# Designing a minibinder against a glyoxalase family protein

The target is a glyoxalase/bleomycin resistance/dioxygenase family protein.

Target sequence: MKFVCPLIVVEDIAVSRRFYEDCLGQKVKYDFGVDVQFEGDFSIHQKAHFQSLLGEEGRFPVTPKSHAGELYFETDDVDAALLRLKQAGVEFIHAVREQPWGQRVMRLYDPDGHIIEVGESLESAVARLHEQGLSIDGISQKTGMPKEFVERVIQA

Starting binder sequence: SEALRRARASIQEMLELLALQFPEEPGSIPVRLRVELIDDDSGETESAESDFALPDLGYLHDLARYIARNAEPLGYRAVVSEVPQ

Here is the predicted structure of the unmutated complex.
């Protein structure tokens, strides 16, 4: 058995497409109108369409903010992502916070109340710590990454 | 293989450095994590382990995902698990 694609249910495909394309930089792989798949892979399905696939109307409620799942994304620029999300009026679950290992993360709702987590890429965390003045040794100790990896990221 | 043993040594160092980011304090929760590196072509495996003193179990998911994500570039399938005490 092969895992191919998770699905999330949305009220308005156009609203969700703007969120995932403009705020999270996702690229459409397939567009079937009420069913859109992004590279990665994950898909959004219009609520009425998805419920009709399940069967009888009203037997299958879709609950906003159910907290039953999460989509995790990584970004090379947390500050730019945060700015775009704030400008879009996104509801945050928690602000950007730095984990003990130096990675920054934030959690927020998509337009339909699905949990989105955005984490800093390792390369971005290394570059940011370097710009803050940490030595190669200090960054390696903080992040757990080998010094040669840290050096490669900084030299790129 | 030699390459797999080097990858294991790299992961062992990462685990030990990450463990230092959790200084042991009253109320810390001891957790032992194992990373198994698997060469799917040969079936050969290597493993690394370290103990962590977590302030709460909420860190466990995020820490395990961070470890797994940073093991991917080594070119082996990485399985992170909690070792029963």
């Amino acid at each position: 058995m092969k895992f191919v694609c998770p699905l999330i249910v949305v009220e308005d495909i156009a609203v969700s497409r703007r969120f995932y394309e403009d705020c999270l930089g996702q690229k459409v792989k397939y567009d079937f109108g009420v069913d859109v798949q992004f590279e990665g892979d994950f898909s959004i399905h219009q609520k009425a369409h998805f419920q009709s696939l399940l069967g009888e109307e009203g037997r299958f409620p879709v609950t906003p903010k159910s907290h039953a799942g999460e989509l995790y994304f990584e970004t090379d620029d947390v500050d730019a992502a945060l700015l775009r999300l704030k400008q879009a009026g996104v509801e945050f679950i928690h602000a950007v916070r730095e984990q003990p290992w130096g990675q920054r993360v934030m959690r927020l709702y998509d337009p339909d109340g699905h949990i989105i987590e955005v984490g800093e890429s390792l390369e971005s965390a290394v570059a940011r710590l370097h710009e803050q003045g940490l030595s190669i040794d200090g960054i390696s100790q903080k992040t757990g990454m080998p010094k040669e990896f840290v050096e490669r990221v900084i030299q790129a | 293989s030699e390459a797999l043993r080097r990858a294991r040594a790299s992961i062992q160092e990462m685990l030990e450095l990450l463990a230092l980011q959790f200084p042991e304090e009253p109320g810390s929760i001891p957790v032992r994590l194992r990373v198994e590196l698997i060469d799917d072509d040969s079936g050969e495996t290597e493993s690394a382990e370290s103990d962590f003193a977590l302030p709460d179990l909420g860190y466990l998911h995020d820490l395990a995902r961070y470890i797994a994500r940073n093991a991917e570039p080594l070119g082996y399938r990485a399985v992170v698990s909690e070792v029963p005490q």

Every effect described here comes from comparing predicted complexes, so structures and outcomes alike are computed rather than measured.

## Helix 1 and the patch around the target's Trp101

What does glutamate in place of the binder's Ser10 do? Predicted binding hardly changes, so serine stays. Glutamate reaches from helix 1 to the target's Pro146, which serine only grazes, with no evident benefit.

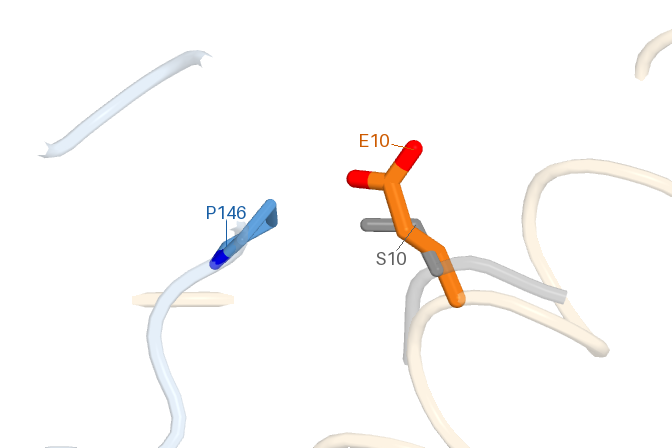
Glutamate (orange) in place of Ser10 (gray), beside the target's Pro146 (blue). Only one of the repeated predictions is pictured each time, with dashes for its possible hydrogen bonds; the text follows the consensus of the predictions, so the two can differ.

How about glutamine in place of Met14 on helix 1, with histidine in place of the loop residue Phe22? The pair is computed to be unfavorable and is dropped. Met14 lay against the target's Gly144, and Phe22 against its Pro100 and Trp101. Polar replacements may suit these surfaces poorly, but the variant cannot be placed reliably.

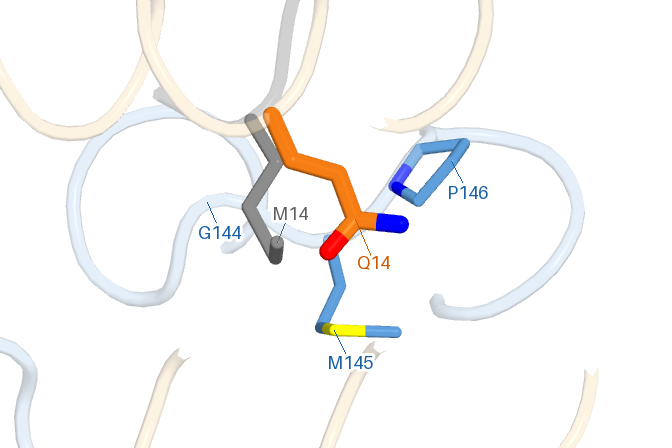
Glutamine in place of Met14, with the target's Gly144, Met145 and Pro146.

What follows from tyrosine in place of Leu18 on helix 1 and valine in place of Tyr59 on helix 2? A far weaker binder is expected. Both original residues touched the target's Trp101, so resizing them may spoil the fit around its ring, though the new binding geometry is uncertain.

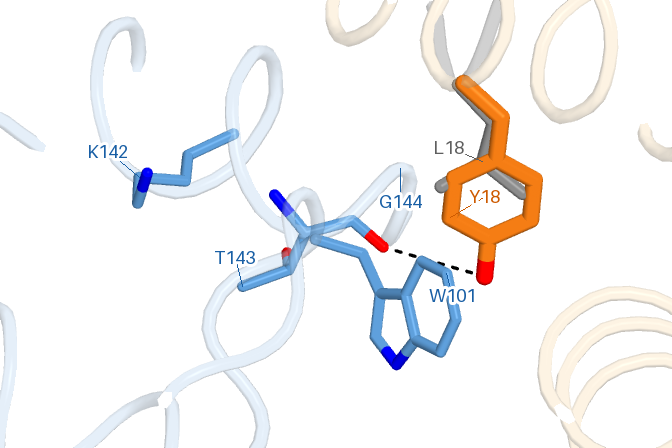
Tyrosine in place of Leu18, with the target's Trp101 and Lys142 to Gly144.

## Along helix 2

What happens with leucine in place of Ser10 and aspartate in place of Tyr66 on helix 2? The combination is computed to be unfavorable. Leucine meets the target's Pro146. Aspartate hydrogen-bonds to the target's Trp101 but gives up tyrosine's packing against Gln103 and Leu122 and its bond to the Thr143 backbone, a plausible source of the loss.

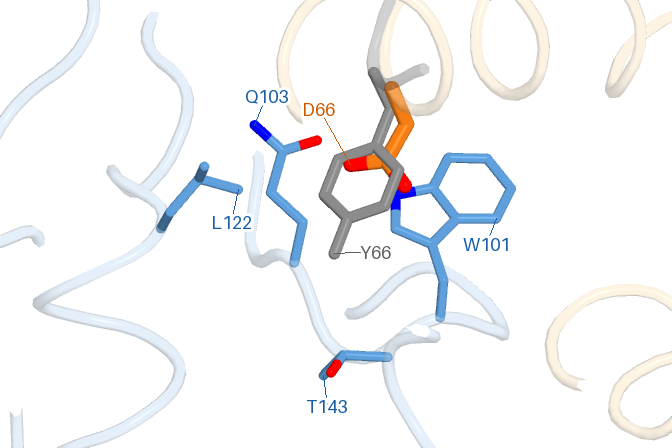
Aspartate in place of Tyr66, with the target's Trp101, Gln103, Leu122 and Thr143.

And glutamate in place of Arg65 with phenylalanine in place of Asn70, both on helix 2? Expected binding is about the same, and the starting design stands. Glutamate turns salt bridges with the target's Glu70 and Glu117 into like-charge encounters. Phenylalanine keeps the target's Leu122 and trades Met145 for Pro146 and Phe149. A loss and a gain may cancel, or both may matter little.

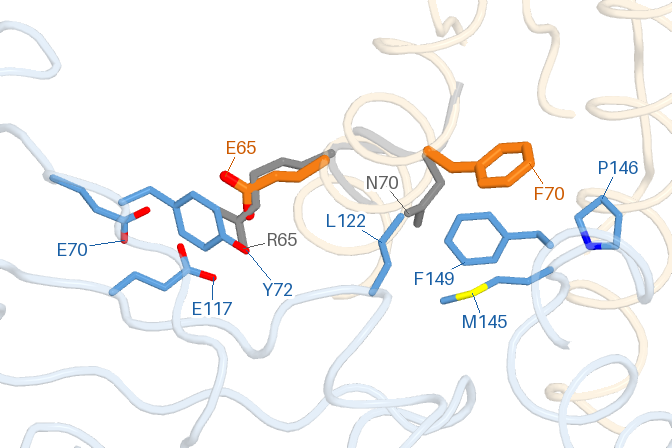
Glutamate in place of Arg65 and phenylalanine in place of Asn70, with target residues including Glu70, Glu117 and Phe149.

What comes of alanine in place of Arg5 on helix 1 and tryptophan in place of Pro73 on helix 2? The pair is computed to be favorable, and both enter the best design so far. Position 5 has no lasting target contact either way, whereas tryptophan reaches the target's Phe149, which proline did not. Aromatic packing is a likely reason, although neither substitution is tested alone.

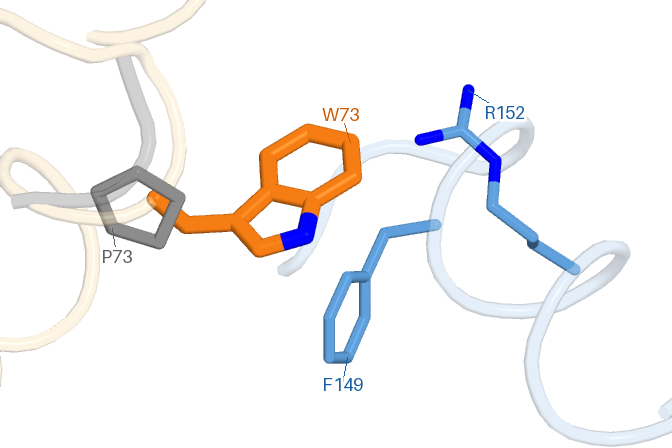
Tryptophan in place of Pro73, with the target's Phe149 and Arg152.

## The end of helix 1 and its loop

How does the binder fare with arginine in place of Phe22? It is expected to be far weaker. No dependable arrangement of the complex emerges, but a flexible, charged side chain presumably cannot replace a flat ring against the target's Pro100 and Trp101.

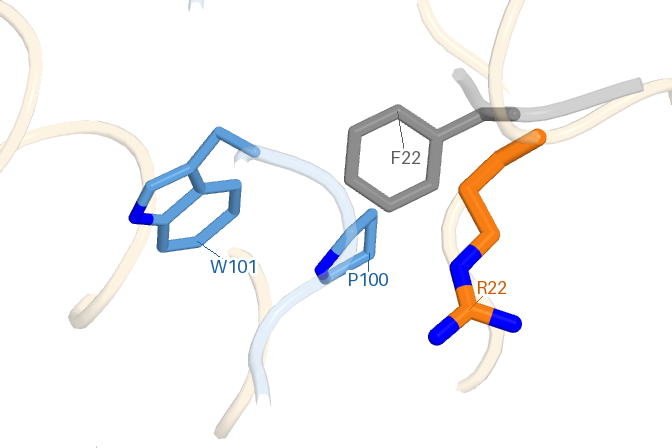
Arginine in place of Phe22, with the target's Pro100 and Trp101.

What about phenylalanine in place of Leu17 on helix 1? This substitution is computed to be strongly favorable and is carried forward. The ring keeps leucine's contacts with the target's Gln141 and Gly144 and adds Ser140, while the binder's Tyr66 gains packing against the target's Thr143. The broader side chain seems to cover this stretch more fully.

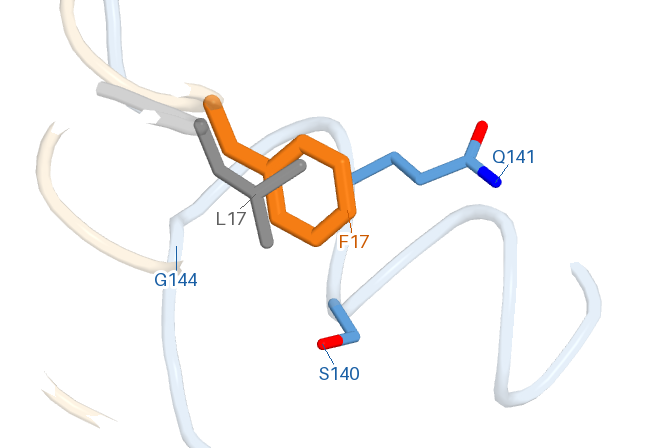
Phenylalanine in place of Leu17, with the target's Ser140, Gln141 and Gly144.

One helical turn along, what does tyrosine in place of Gln21 do? The expected result is a much weaker binder. Tyrosine still rests on the target's Pro100 and Lys142, but the backbone hydrogen bond moves from Gln141 to Lys142. The binder's Phe17, Phe22 and Trp73 all lose some packing, suggesting that the bulky ring shifts the wider interface.

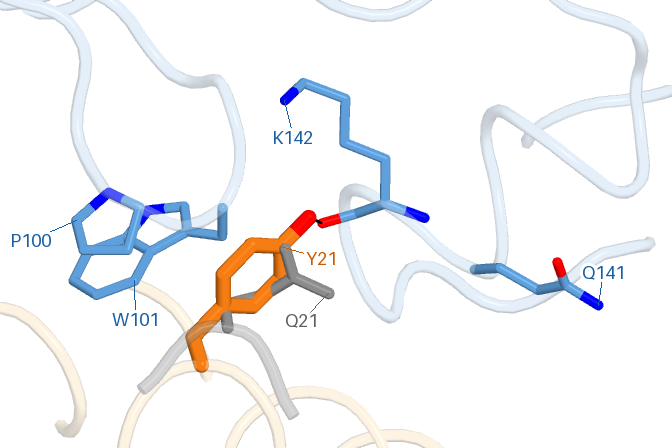
Tyrosine in place of Gln21, with the target's Pro100, Trp101, Gln141 and Lys142.

## Around the target's Phe149, Pro100 and Glu117

Does tyrosine in place of the binder's Asn70 make a difference? It is computed to be roughly neutral and is not kept. Where asparagine only skimmed the target, tyrosine settles against Met145, Pro146 and Phe149. Other binder contacts come and go, and losses at Phe17, Tyr66 and Trp73 may offset the gains.

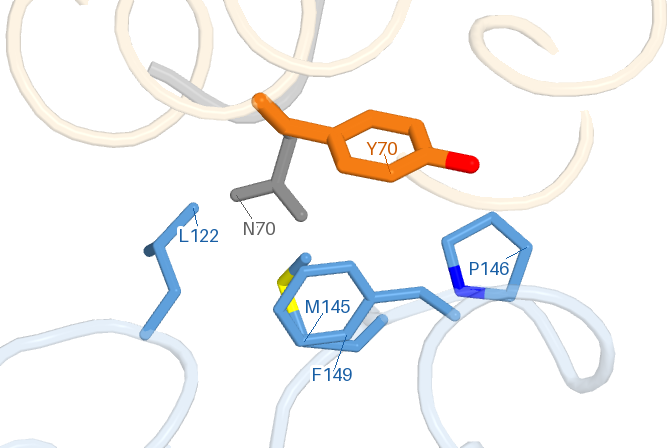
Tyrosine in place of Asn70, with the target's Leu122, Met145, Pro146 and Phe149.

What if the binder's loop carries isoleucine in place of Phe22? That is computed to be strongly unfavorable. Isoleucine touches the same target residues, Pro100 and Trp101, so the contacts do not explain the drop. Ring shape may matter beyond simple hydrophobicity.

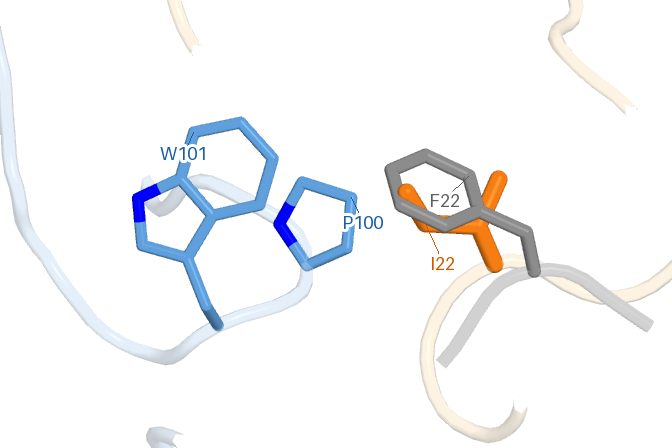
Isoleucine in place of Phe22, with the target's Pro100 and Trp101.

How do arginine in place of His61 on helix 2 and valine in place of Glu82 on strand 3 fare? This round is expected to give a far weaker binder. Neither original residue holds the target, nor does valine. Arginine forms salt bridges with the target's Glu70 and Glu117 but approaches its Arg107. Repulsion or an effect on the binder's fold could outweigh the new bridges.

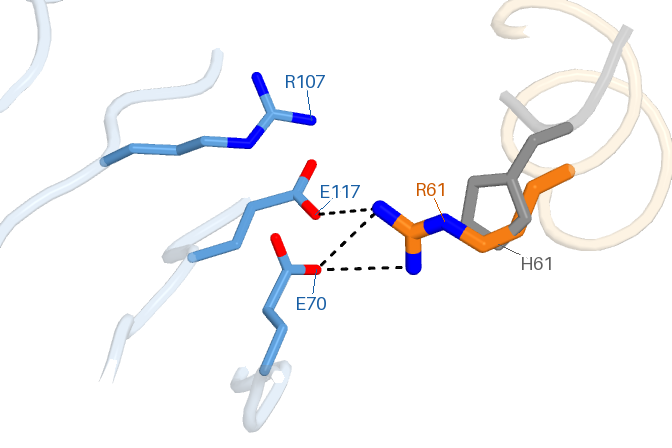
Arginine in place of His61, with the target's Glu70, Arg107 and Glu117.

## The target's Ser140 to Pro146 stretch and neighboring Trp101

What results from leucine in place of Phe17, with glutamate in place of Ser50 on the binder's strand 2? Together they are computed to be highly unfavorable. Position 50 makes no stable target contact, while leucine loses the target's Ser140 and packing shifts elsewhere. This mirrors the earlier gain from phenylalanine, pointing to position 17.

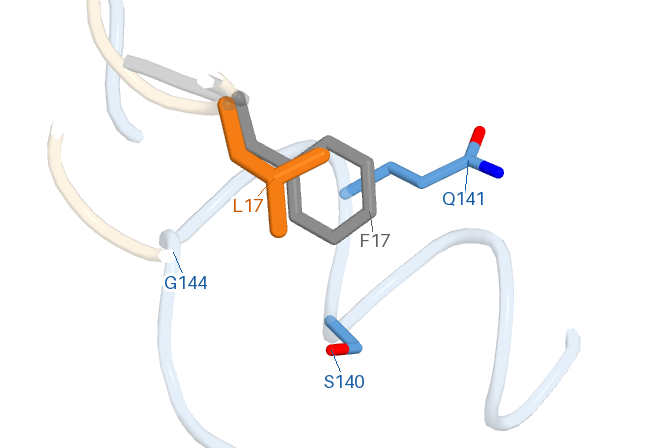
Leucine in place of Phe17, with the target's Ser140, Gln141 and Gly144.

And aspartate in place of the binder's Tyr59? A weaker binder is expected. Tyrosine covered the target's Pro100 and Trp101, whereas the short, charged aspartate holds neither, probably leaving that nonpolar patch more exposed.

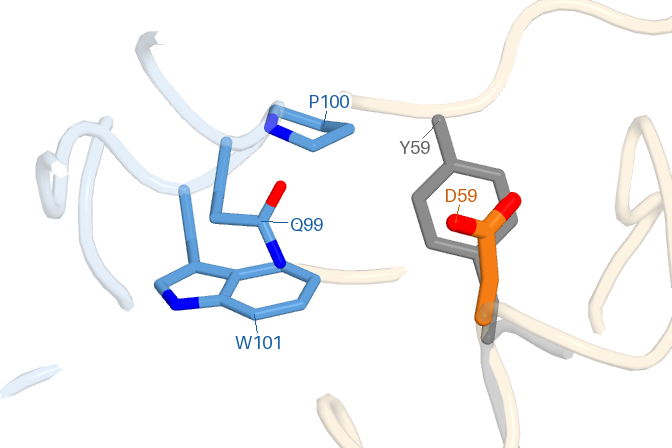
Aspartate in place of Tyr59, with the target's Gln99, Pro100 and Trp101.

What do arginine in place of Phe17 and methionine in place of Asn70 do for the binder? They are computed to be favorable and join the best design so far. Arginine retains packing against the target's Gln141 and Gly144 and hydrogen-bonds to Ser140 and the Met145 backbone. Methionine lies against the target's Met145, Pro146 and Phe149. Either could contribute, though tyrosine reached that same patch without benefit.

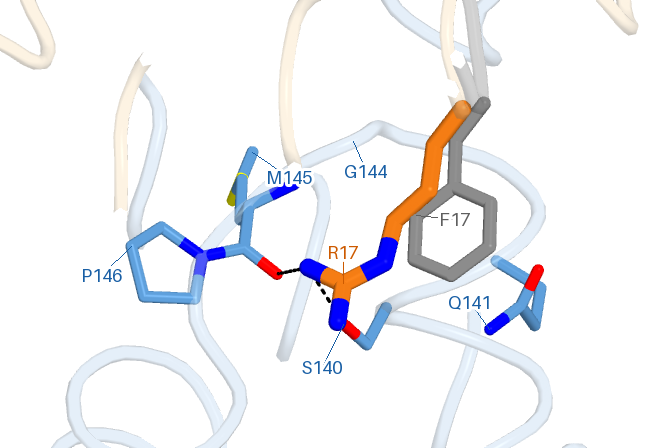
Arginine in place of Phe17, with the target's Ser140, Gln141 and Gly144 to Pro146.

Back on helix 2, what about tyrosine in place of Arg65 and phenylalanine in place of Tyr66? The binder is expected to be much weaker. Position 65 loses the target's Tyr72 and the salt bridge to Glu117. Phenylalanine still packs broadly but lacks the hydroxyl that bonded to the target's Thr143 backbone. Since an earlier pair tolerated losing Arg65, the hydroxyl is a reasonable suspect.

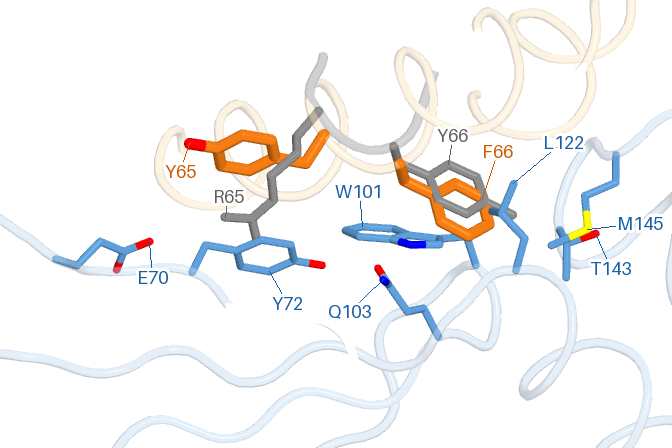
Tyrosine in place of Arg65 and phenylalanine in place of Tyr66, with target residues including Tyr72, Trp101 and Thr143.

What changes with leucine in place of Arg17 and phenylalanine in place of Tyr76, in a binder loop? Computed binding stays about level, and neither is kept. Position 76 does not engage the target. Leucine loses arginine's hydrogen bonds yet still covers the target's Gln141 and Gly144, which suggests those bonds are dispensable here.

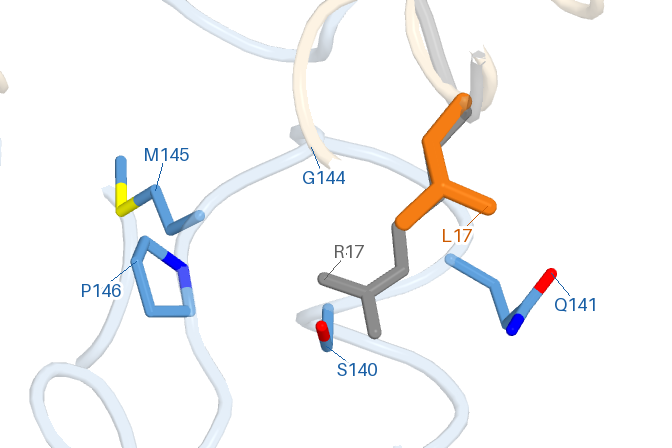
Leucine in place of Arg17, with the target's Ser140, Gln141 and Gly144 to Pro146.

How does the binder respond to threonine in place of Ser10 and glutamine in place of Arg17? The pair is computed to be unfavorable. Threonine meets the target's Pro146, while glutamine retains only Gln141. Because leucine managed without the hydrogen bonds, losing the target's Gly144 may be the costlier change.

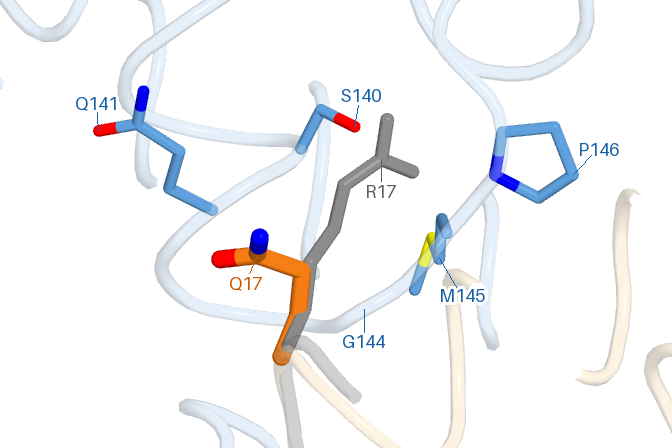
Glutamine in place of Arg17, with the target's Ser140, Gln141 and Gly144 to Pro146.

## The whole interface

The best design overall carries Ala5, Arg17, Met70 and Trp73, and is expected to be a far stronger binder than the starting design.

Final binder sequence: SEALARARASIQEMLERLALQFPEEPGSIPVRLRVELIDDDSGETESAESDFALPDLGYLHDLARYIARMAEWLGYRAVVSEVPQ

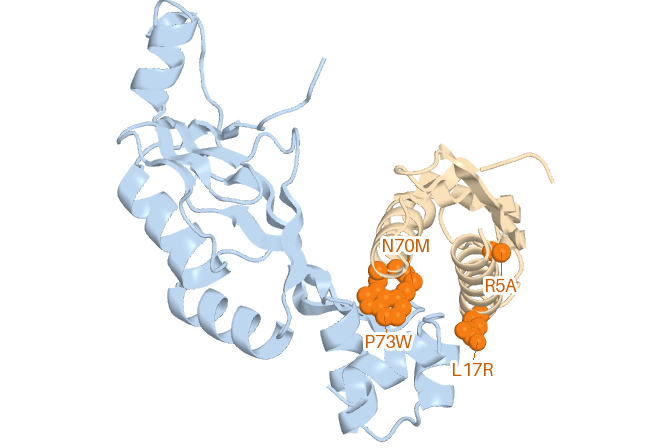
The final complex, with the target pale blue, the binder pale orange and the substituted side chains as orange spheres.

The predictions favor a binder that surrounds the target's Pro100 and Trp101 with nonpolar and aromatic side chains: Leu18, Phe22, Tyr59, Leu63 and Tyr66. They also favor keeping the binder's Gln21 and Tyr66, which hydrogen-bond to the target's backbone. Binder position 17 does best covering the target's Gln141 and Gly144: phenylalanine beats leucine alongside Asn70, while arginine and leucine appear comparable alongside Met70. Met70 and Trp73 extend the binder over the target's Phe149, though each arrives with another substitution.

The predictions argue against replacing the binder's Phe22, even with isoleucine, against aspartate at 59 or 66, and against tyrosine at 21. Extra contact at binder position 10 shows no computed benefit, and new salt bridges do not guarantee one.